# Tuning a nanobody against a DUF2513 protein

The target is a DUF2513 domain-containing protein from Pseudomonadaceae, possibly a single domain of the full protein. The binder is a 123-residue nanobody.

Target sequence: MRRDMELIRVIMLKLEDWDKSPSSIISSPDIGEDFPIEGFTPEQVEYHYKLIVDKGWIDTGGFPVRFGYFYFRALTDEGHDFVDSVRDEEVWAMTRDGAKKAGTFTLDLLGQLAKGFAKKQIEKHTGIEL

Starting nanobody: QVQLQESGGGLVQAGGSLRLSCTTSGLTSRIAVVSWFRQAPGEEREFVGAIFWKDGITDYADSVKGRFTISRDNAKNTFYLQMNSLKTEDTAVYYCAALVRSADNRFEVDEYWGQGTQVTVSS

Predicted starting complex, target first:
């Protein structure tokens, strides 16, 4: 199954916006069916959730992911860094375009690009060199 | 509210076997998964294995796979960790934990932990 960078961003934004206590855990036996995302199949959602877990962008409470079972307690610091960067549409556009120009896409590359472009946006708007 | 109580820990020689029990009480009809974790001194708590309530499927950490088996006895509200072919590196405090669904939101769970039971494997 091909990675989709728009789906990664949409999942991460939705996880940040989840109205829950930070200490509680969301659990579903079938994330793709229980939390559908328009324009994507349940299987695509499940696969991209697994990529996000494996990258370490979400805290599952230590419970393993298994056959569409997911657990979500909170974003990790690294997961927050990604979301904070790509919430801005200009940063996201630059990040997406950078990944396209590189001709490849991994979550590691996407995260590095998002961080770099977010830094450049701050420097542009503030005049402060980071 | 769910309460968990581990028992069956103790001293055992390497190559031996031990069975831990986790007795549950309270709102047990909402349990989604029961898991075993362990923690050796100076180490982080690590996942050992789990049993999923709905389908009874089990999963294990690679370090214990083939040696440990999780089972349940619904009549006694008890979960077991059967530990075979024990090694000295299995020495730890063993915890059982449950994820319990909220009454108000079927996707939200709360975690409950037992107090732990010591397992010591001597050479």
């Amino acid at each position: 199954m091909r990675r989709d960078m728009e789906l990664i961003r949409v999942i991460m934004l939705k996880l940040e916006d989840w109205d829950k206590s930070p200490s509680s855990i969301i659990s579903s036996p079938d994330i793709g069916e229980d939390f559908p995302i328009e324009g994507f199949t349940p299987e695509q959602v499940e696969y991209h959730y697994k990529l996000i877990v494996d990258k370490g962008w979400i805290d599952t409470g230590g419970f393993p992911v298994r056959f569409g079972y997911f657990y979500f307690r909170a974003l990790t610091d690294e997961g927050h860094d990604f979301v904070d960067s790509v919430r801005d549409e200009e940063v996201w556009a630059m990040t997406r375009d950078g990944a396209k120009k590189a001709g490849t896409f991994t979550l590691d590359l996407l995260g590095q690009l998002a961080k770099g472009f977010a830094k450049k946006q701050i420097e542009k708007h503030t005049g402060i060199e980071l | 509210q769910v309460q968990l109580q581990e028992s069956g820990g103790g001293l055992v020689q390497a190559g031996g076997s031990l069975r831990l029990s986790c007795t549950t009480s309270g709102l047990t009809s909402r349990i989604a998964v029961v898991s075993w974790f362990r923690q050796a001194p100076g180490e982080e708590r690590e996942f050992v294995g789990a049993i999923f309530w709905k389908d009874g499927i089990t999963d294990y950490a690679d370090s214990v796979k083939g040696r440990f088996t999780i089972s349940r006895d619904n009549a006694k509200n008890t979960f077991y960790l059967q530990m075979n072919s024990l090694k000295t590196e299995d020495t730890a405090v063993y915890y059982c934990a449950a994820l319990v669904r909220s009454a108000d939101n079927r996707f939200e769970v709360d975690e409950y932990w037992g107090q732990g039971t010591q397992v010591t494997v001597s050479s």

The site includes the target's strand from I25 to S28, helix residue D34, a loop carrying F63, P64 and R66, and nearby Y71 and R73. Numbering runs sequentially along each chain, without an antibody scheme.

All structures and binding effects here are computed predictions, not measurements. Each design mutates the current lead, the best nanobody so far, and is compared with it.

## Design 1: D59N

The binder's D59, in CDR2, only grazes target P64 and R66. Is the nanobody a worse binder after D59N?

Result: No, it is predicted to bind about the same, so the starting nanobody remains the lead.

N59 still brushes P64 but no longer R66. The negative charge seems to matter little in this pose.

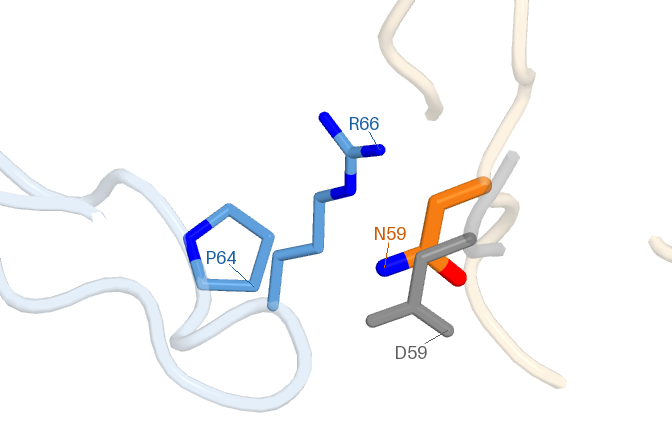
D59N near target P64 and R66, with the old side chain gray, the new one orange and target residues blue. Throughout, dashed lines are the polar contacts of just the one model drawn; a bond that most other predictions lack is treated as absent in the text.

## Design 2: L99G

The binder's L99, in CDR3, packs against target F63 and Y71. Is L99G harmful or helpful?

Result: Harmful, according to the prediction, and it is dropped.

No reliable pose emerges. Glycine has no side chain, so it probably leaves a gap beside the two aromatic rings and may loosen the loop.

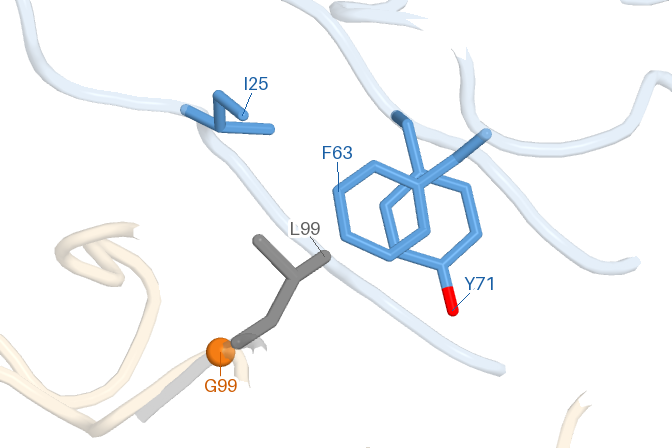
L99G with target I25, F63 and Y71.

## Design 3: L99F

L99F puts an aromatic ring where the binder's leucine meets target F63 and Y71. Should it be considered a gain-of-binding variant?

Result: No, it is predicted to lose binding, and L99 stays.

The complex cannot be modelled with confidence. Phenylalanine is also hydrophobic, but its rigid ring may fit this space poorly.

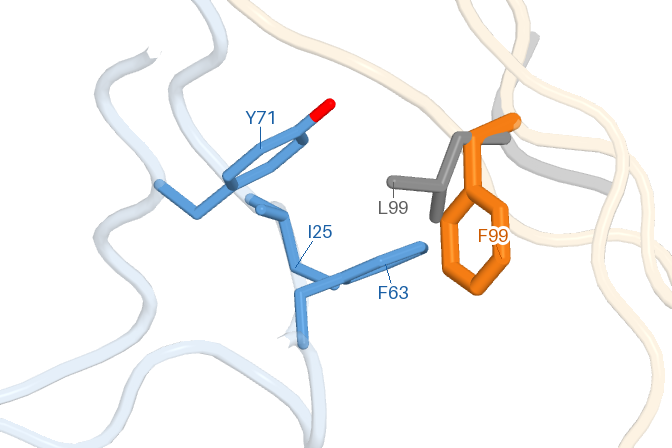
L99F with target I25, F63 and Y71.

## Design 4: L99V

L99V shortens the binder's side chain against target F63 and Y71 by one carbon. Does it gain or lose affinity compared with the current lead?

Result: It loses predicted affinity and is set aside.

The pose is again uncertain. Valine branches close to the backbone and may not reach the rings. With glycine and phenylalanine also worse, leucine's particular shape appears to matter.

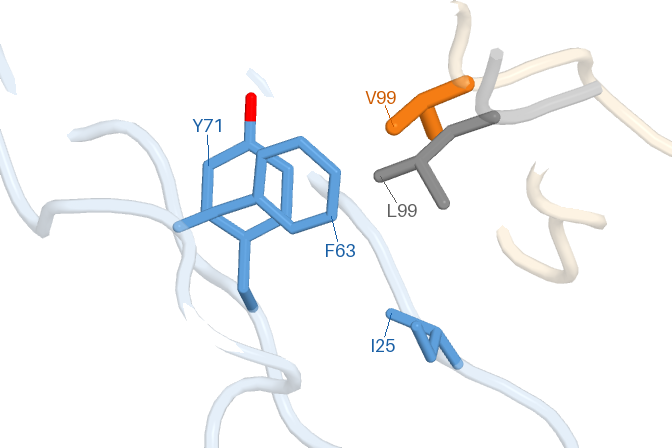
L99V with target I25, F63 and Y71.

## Design 5: F52K, L99M, V109A

The binder's F52, in CDR2, rests on target R66, Y69 and Y71, and L99 on F63 and Y71. Its V109, in CDR3, touches target I25 and S27 and forms a backbone-to-backbone hydrogen bond with I25. What is the binding consequence of F52K, L99M and V109A together?

Result: Reduced binding is predicted, and none is kept.

There is no dependable pose. Lysine could be repelled by R66, methionine alters the fit and alanine offers less surface, but their effects cannot be separated.

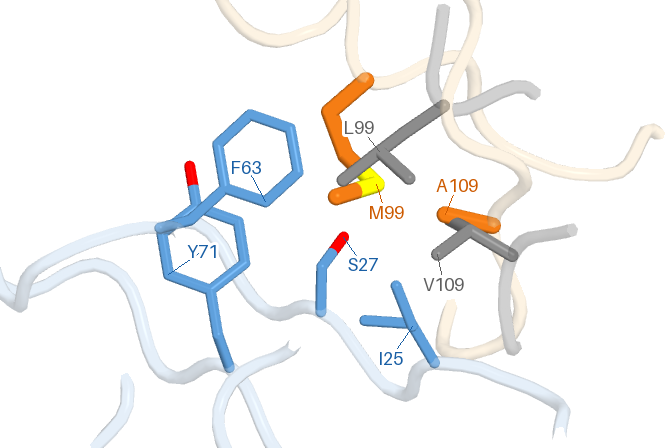
L99M and V109A with target I25, S27, F63 and Y71.

## Design 6: F107S

The binder's F107, in CDR3, lies against target D34 and F35 while its backbone hydrogen-bonds to that of S27. If we swap in F107S, does the binder hold onto the target any differently?

Result: Yes, it is predicted to lose hold, so F107 stays.

The binder's placement becomes unclear. Serine could make the same backbone bond, so the missing ring is the likelier cause.

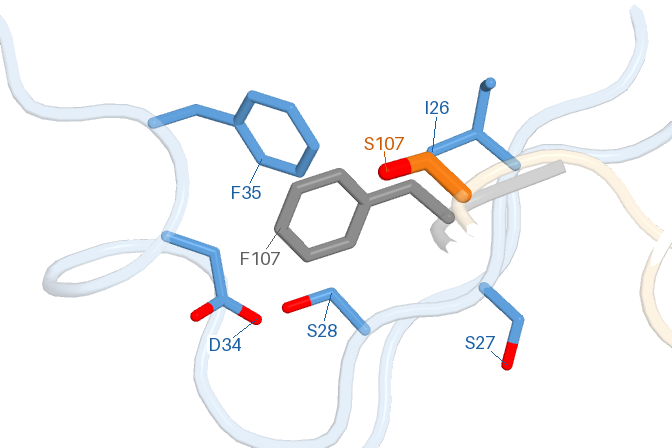
F107S with target I26, S27, S28, D34 and F35.

## Design 7: I57Y, L99F, D110T

The binder's I57, in CDR2, contacts target R66, L99 contacts F63 and Y71, and D110, in CDR3, just skims S24. Is the nanobody a worse binder after I57Y, L99F and D110T?

Result: Yes, it is predicted to bind worse, and the lead is unchanged.

No trustworthy pose is found. L99F was unfavorable alone and could explain this, leaving the other two mutations unjudged.

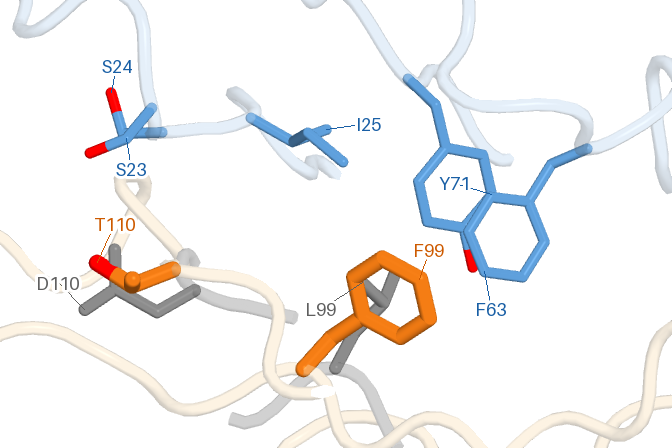
L99F and D110T with target S23, S24, I25, F63 and Y71.

## Design 8: I57T

I57T makes the binder's side chain against target R66 smaller and more polar. Is it harmful or helpful?

Result: Harmful, by the computed comparison, so it is discarded.

The pose is unresolved. Threonine may offer too little nonpolar surface, whether to R66 or to neighbors within the binder.

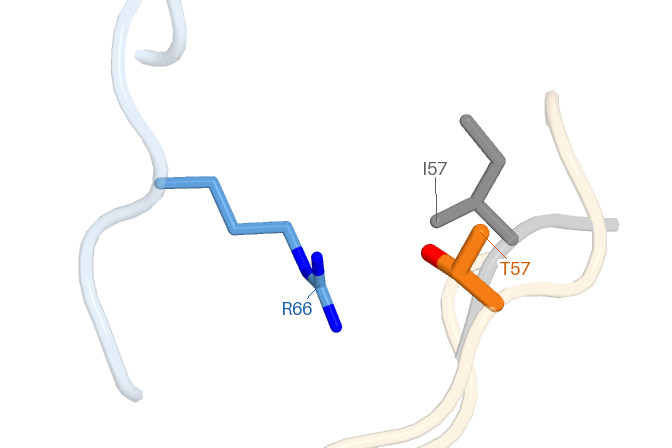
I57T beside target R66.

## Design 9: V109F

The binder's V109 pairs its backbone with target I25 and packs against I25 and S27. Should V109F be considered a gain-of-binding variant?

Result: Yes, it gains predicted binding and becomes the current lead.

F109 keeps the backbone bond and the S27 contact, though not the packing on I25. Elsewhere, binder F47 meets target F63 and binder E108 reaches K20, while L99 leaves Y71. The ring may help by reseating the nanobody on the site.

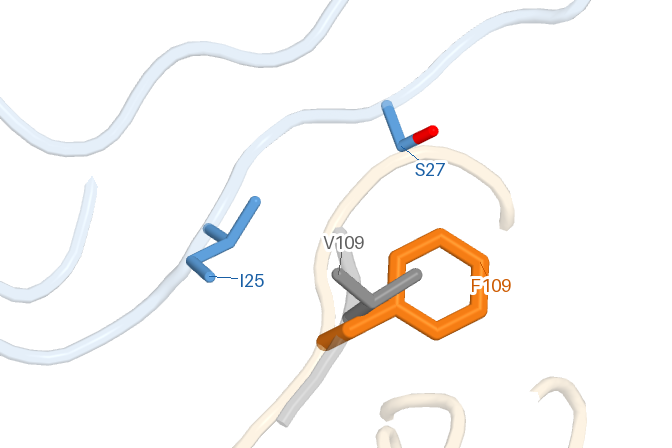
V109F with target I25 and S27.

## Design 10: F109I

The binder's F109 sits against target S27, with its backbone bonded to I25. Does F109I gain or lose affinity compared with the current lead?

Result: It loses affinity in the prediction, and F109 is retained.

No convincing pose emerges. Isoleucine branches near the backbone like the original valine, which suggests that a flat ring suits this position better.

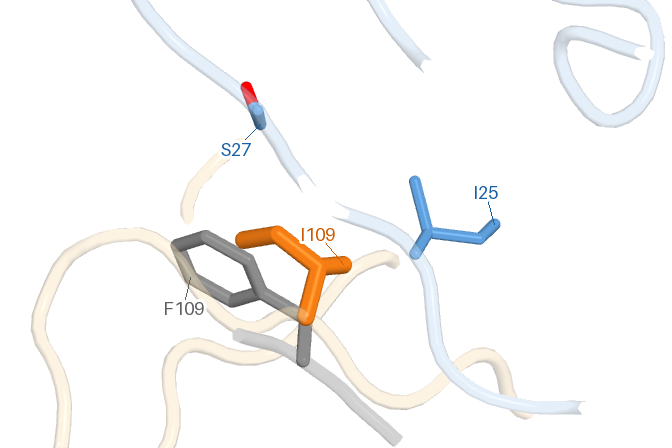
F109I with target I25 and S27.

## Design 11: I57M

In the current lead, the binder's I57 no longer has a steady target contact. What is the binding consequence of I57M?

Result: Enhanced binding is predicted, and I57M joins the lead.

M57 makes no stable contact either. Binder R106 gains a salt bridge to target D34, and binder D59 loses contact with target F67. Methionine stays nonpolar, unlike threonine, but its own contacts do not explain the gain.

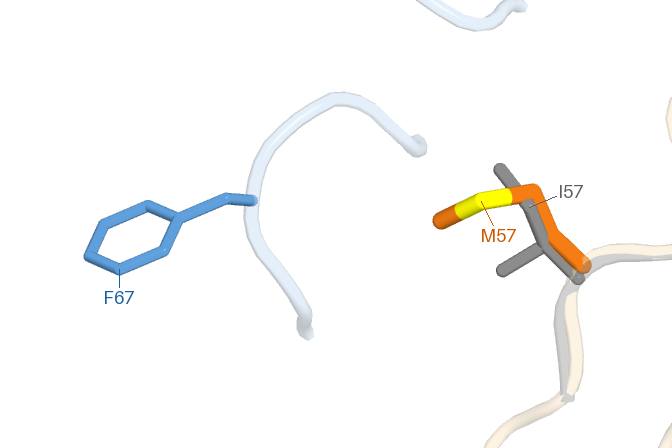
I57M with target F67.

## Design 12: E111Q

The binder's E111, in CDR3, packs against target I25 and forms a salt bridge with R73. If we swap in E111Q, does the binder hold on any differently?

Result: Yes, it is expected to hold on better, and this becomes the lead.

Q111 still touches I25 and hydrogen-bonds to both R73 and the backbone of target G61. An amide can donate as well as accept hydrogen bonds, which plausibly outweighs losing the charge pair.

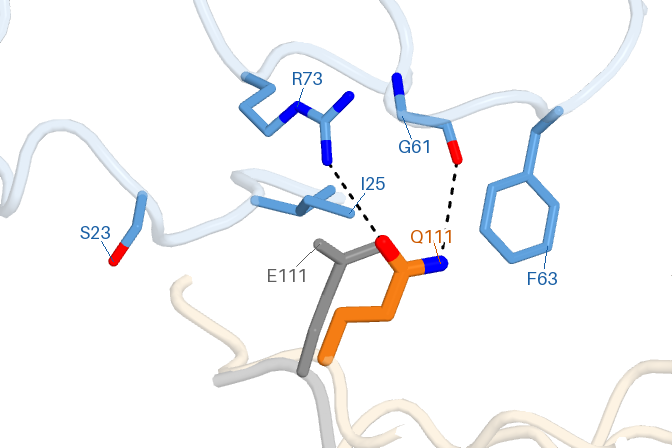
E111Q with target S23, I25, G61, F63 and R73.

## Design 13: V33I, W53R, D59W

The binder's V33, in CDR1, grazes target F63, while W53, in CDR2, has no lasting target contact. Its D59 now lies against target R66 and forms a salt bridge with it. Is the nanobody a worse binder after V33I, W53R and D59W?

Result: No, it is predicted to bind better, and all three are carried forward.

I33 lightly touches F63 and Y71, and R53 has no steady contact. W59 spreads across F63, R66 and Y71, while the salt bridge and a backbone hydrogen bond from binder Y60 to R66 disappear. Tryptophan's broad face should suit aromatic rings and arginine, but no mutation can be credited individually.

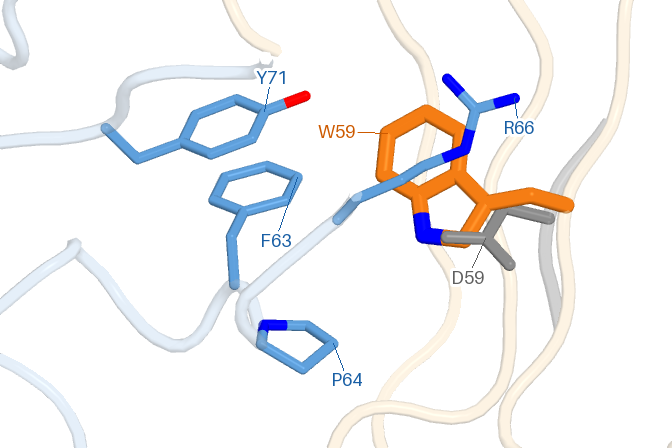
D59W with target F63, P64, R66 and Y71.

## Design 14: F109Y

F109Y adds a hydroxyl to the binder residue that packs against target S27 and pairs its backbone with I25. Is it harmful or helpful?

Result: Neither, according to the prediction, so the lead keeps F109.

Y109 makes the same contacts. The shared ring appears to be what counts.

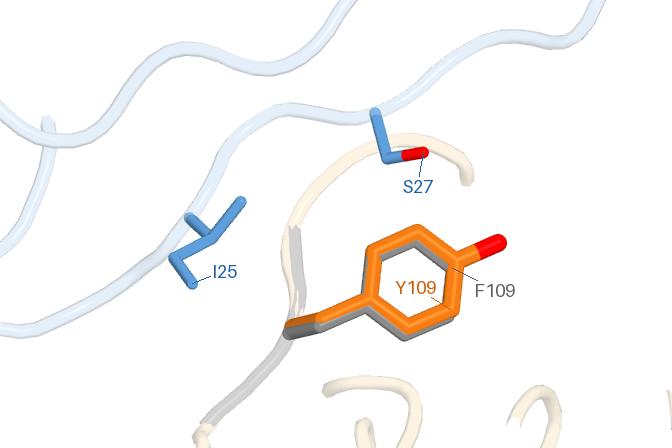
F109Y with target I25 and S27.

## Design 15: Q111Y

The binder's Q111 touches target I25 and hydrogen-bonds to R73 and the G61 backbone. Should Q111Y be considered a gain-of-binding variant?

Result: No, a large loss of binding is predicted, and Q111 stays.

The complex has no reliable pose. Tyrosine is probably too bulky here and unable to reproduce the amide's bonds.

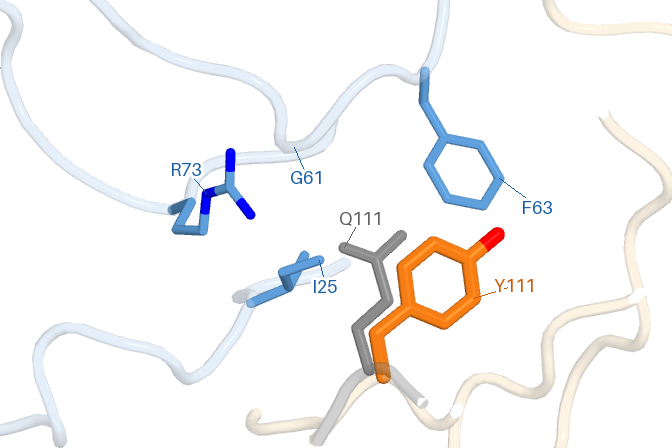
Q111Y with target I25, G61, F63 and R73.

## The final nanobody

Design 13 is the best overall, carrying V33I, W53R, I57M, D59W, V109F and E111Q. It is predicted to bind far better than the starting nanobody, with a confidently modelled interface.

Final sequence: QVQLQESGGGLVQAGGSLRLSCTTSGLTSRIAIVSWFRQAPGEEREFVGAIFRKDGMTWYADSVKGRFTISRDNAKNTFYLQMNSLKTEDTAVYYCAALVRSADNRFEFDQYWGQGTQVTVSS

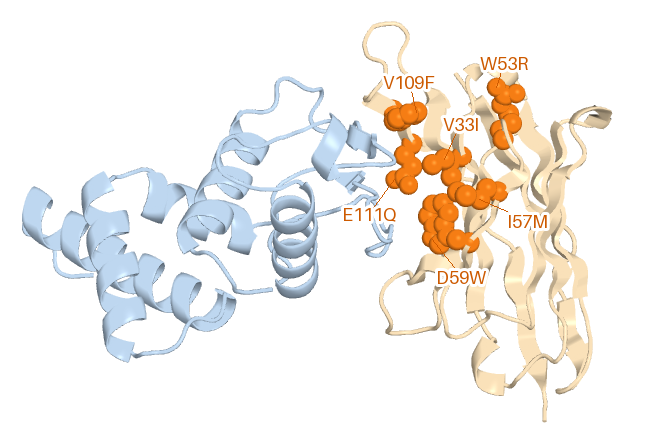
The final complex, with the target pale blue, the binder pale orange and side chains that differ from the start as orange spheres.

## What this target wants

The predictions favor a CDR3 that pairs with the target's strand, through backbone bonds from binder 107 to S27 and binder 109 to I25. They favor phenylalanine at 107, against target S28, D34 and F35, and phenylalanine or tyrosine at 109. Between these, binder E108, never mutated, hydrogen-bonds to target S24 and the S21 backbone. Glutamine is preferred at 111, linking target G61 and R73.

The other side of the interface centers on target F63, contacted by binder F47, L99 and W59. Binder F37 and F52 add packing on target G62 and Y69. Leucine is favored at 99 and methionine, perhaps indirectly, at 57. Tryptophan at 59 is supported only alongside V33I and W53R.

The predictions argue against glycine, valine or phenylalanine at 99, threonine at 57, serine at 107, isoleucine at 109 and especially tyrosine at 111. A salt bridge need not be preserved when a neutral side chain offers well-placed hydrogen bonds.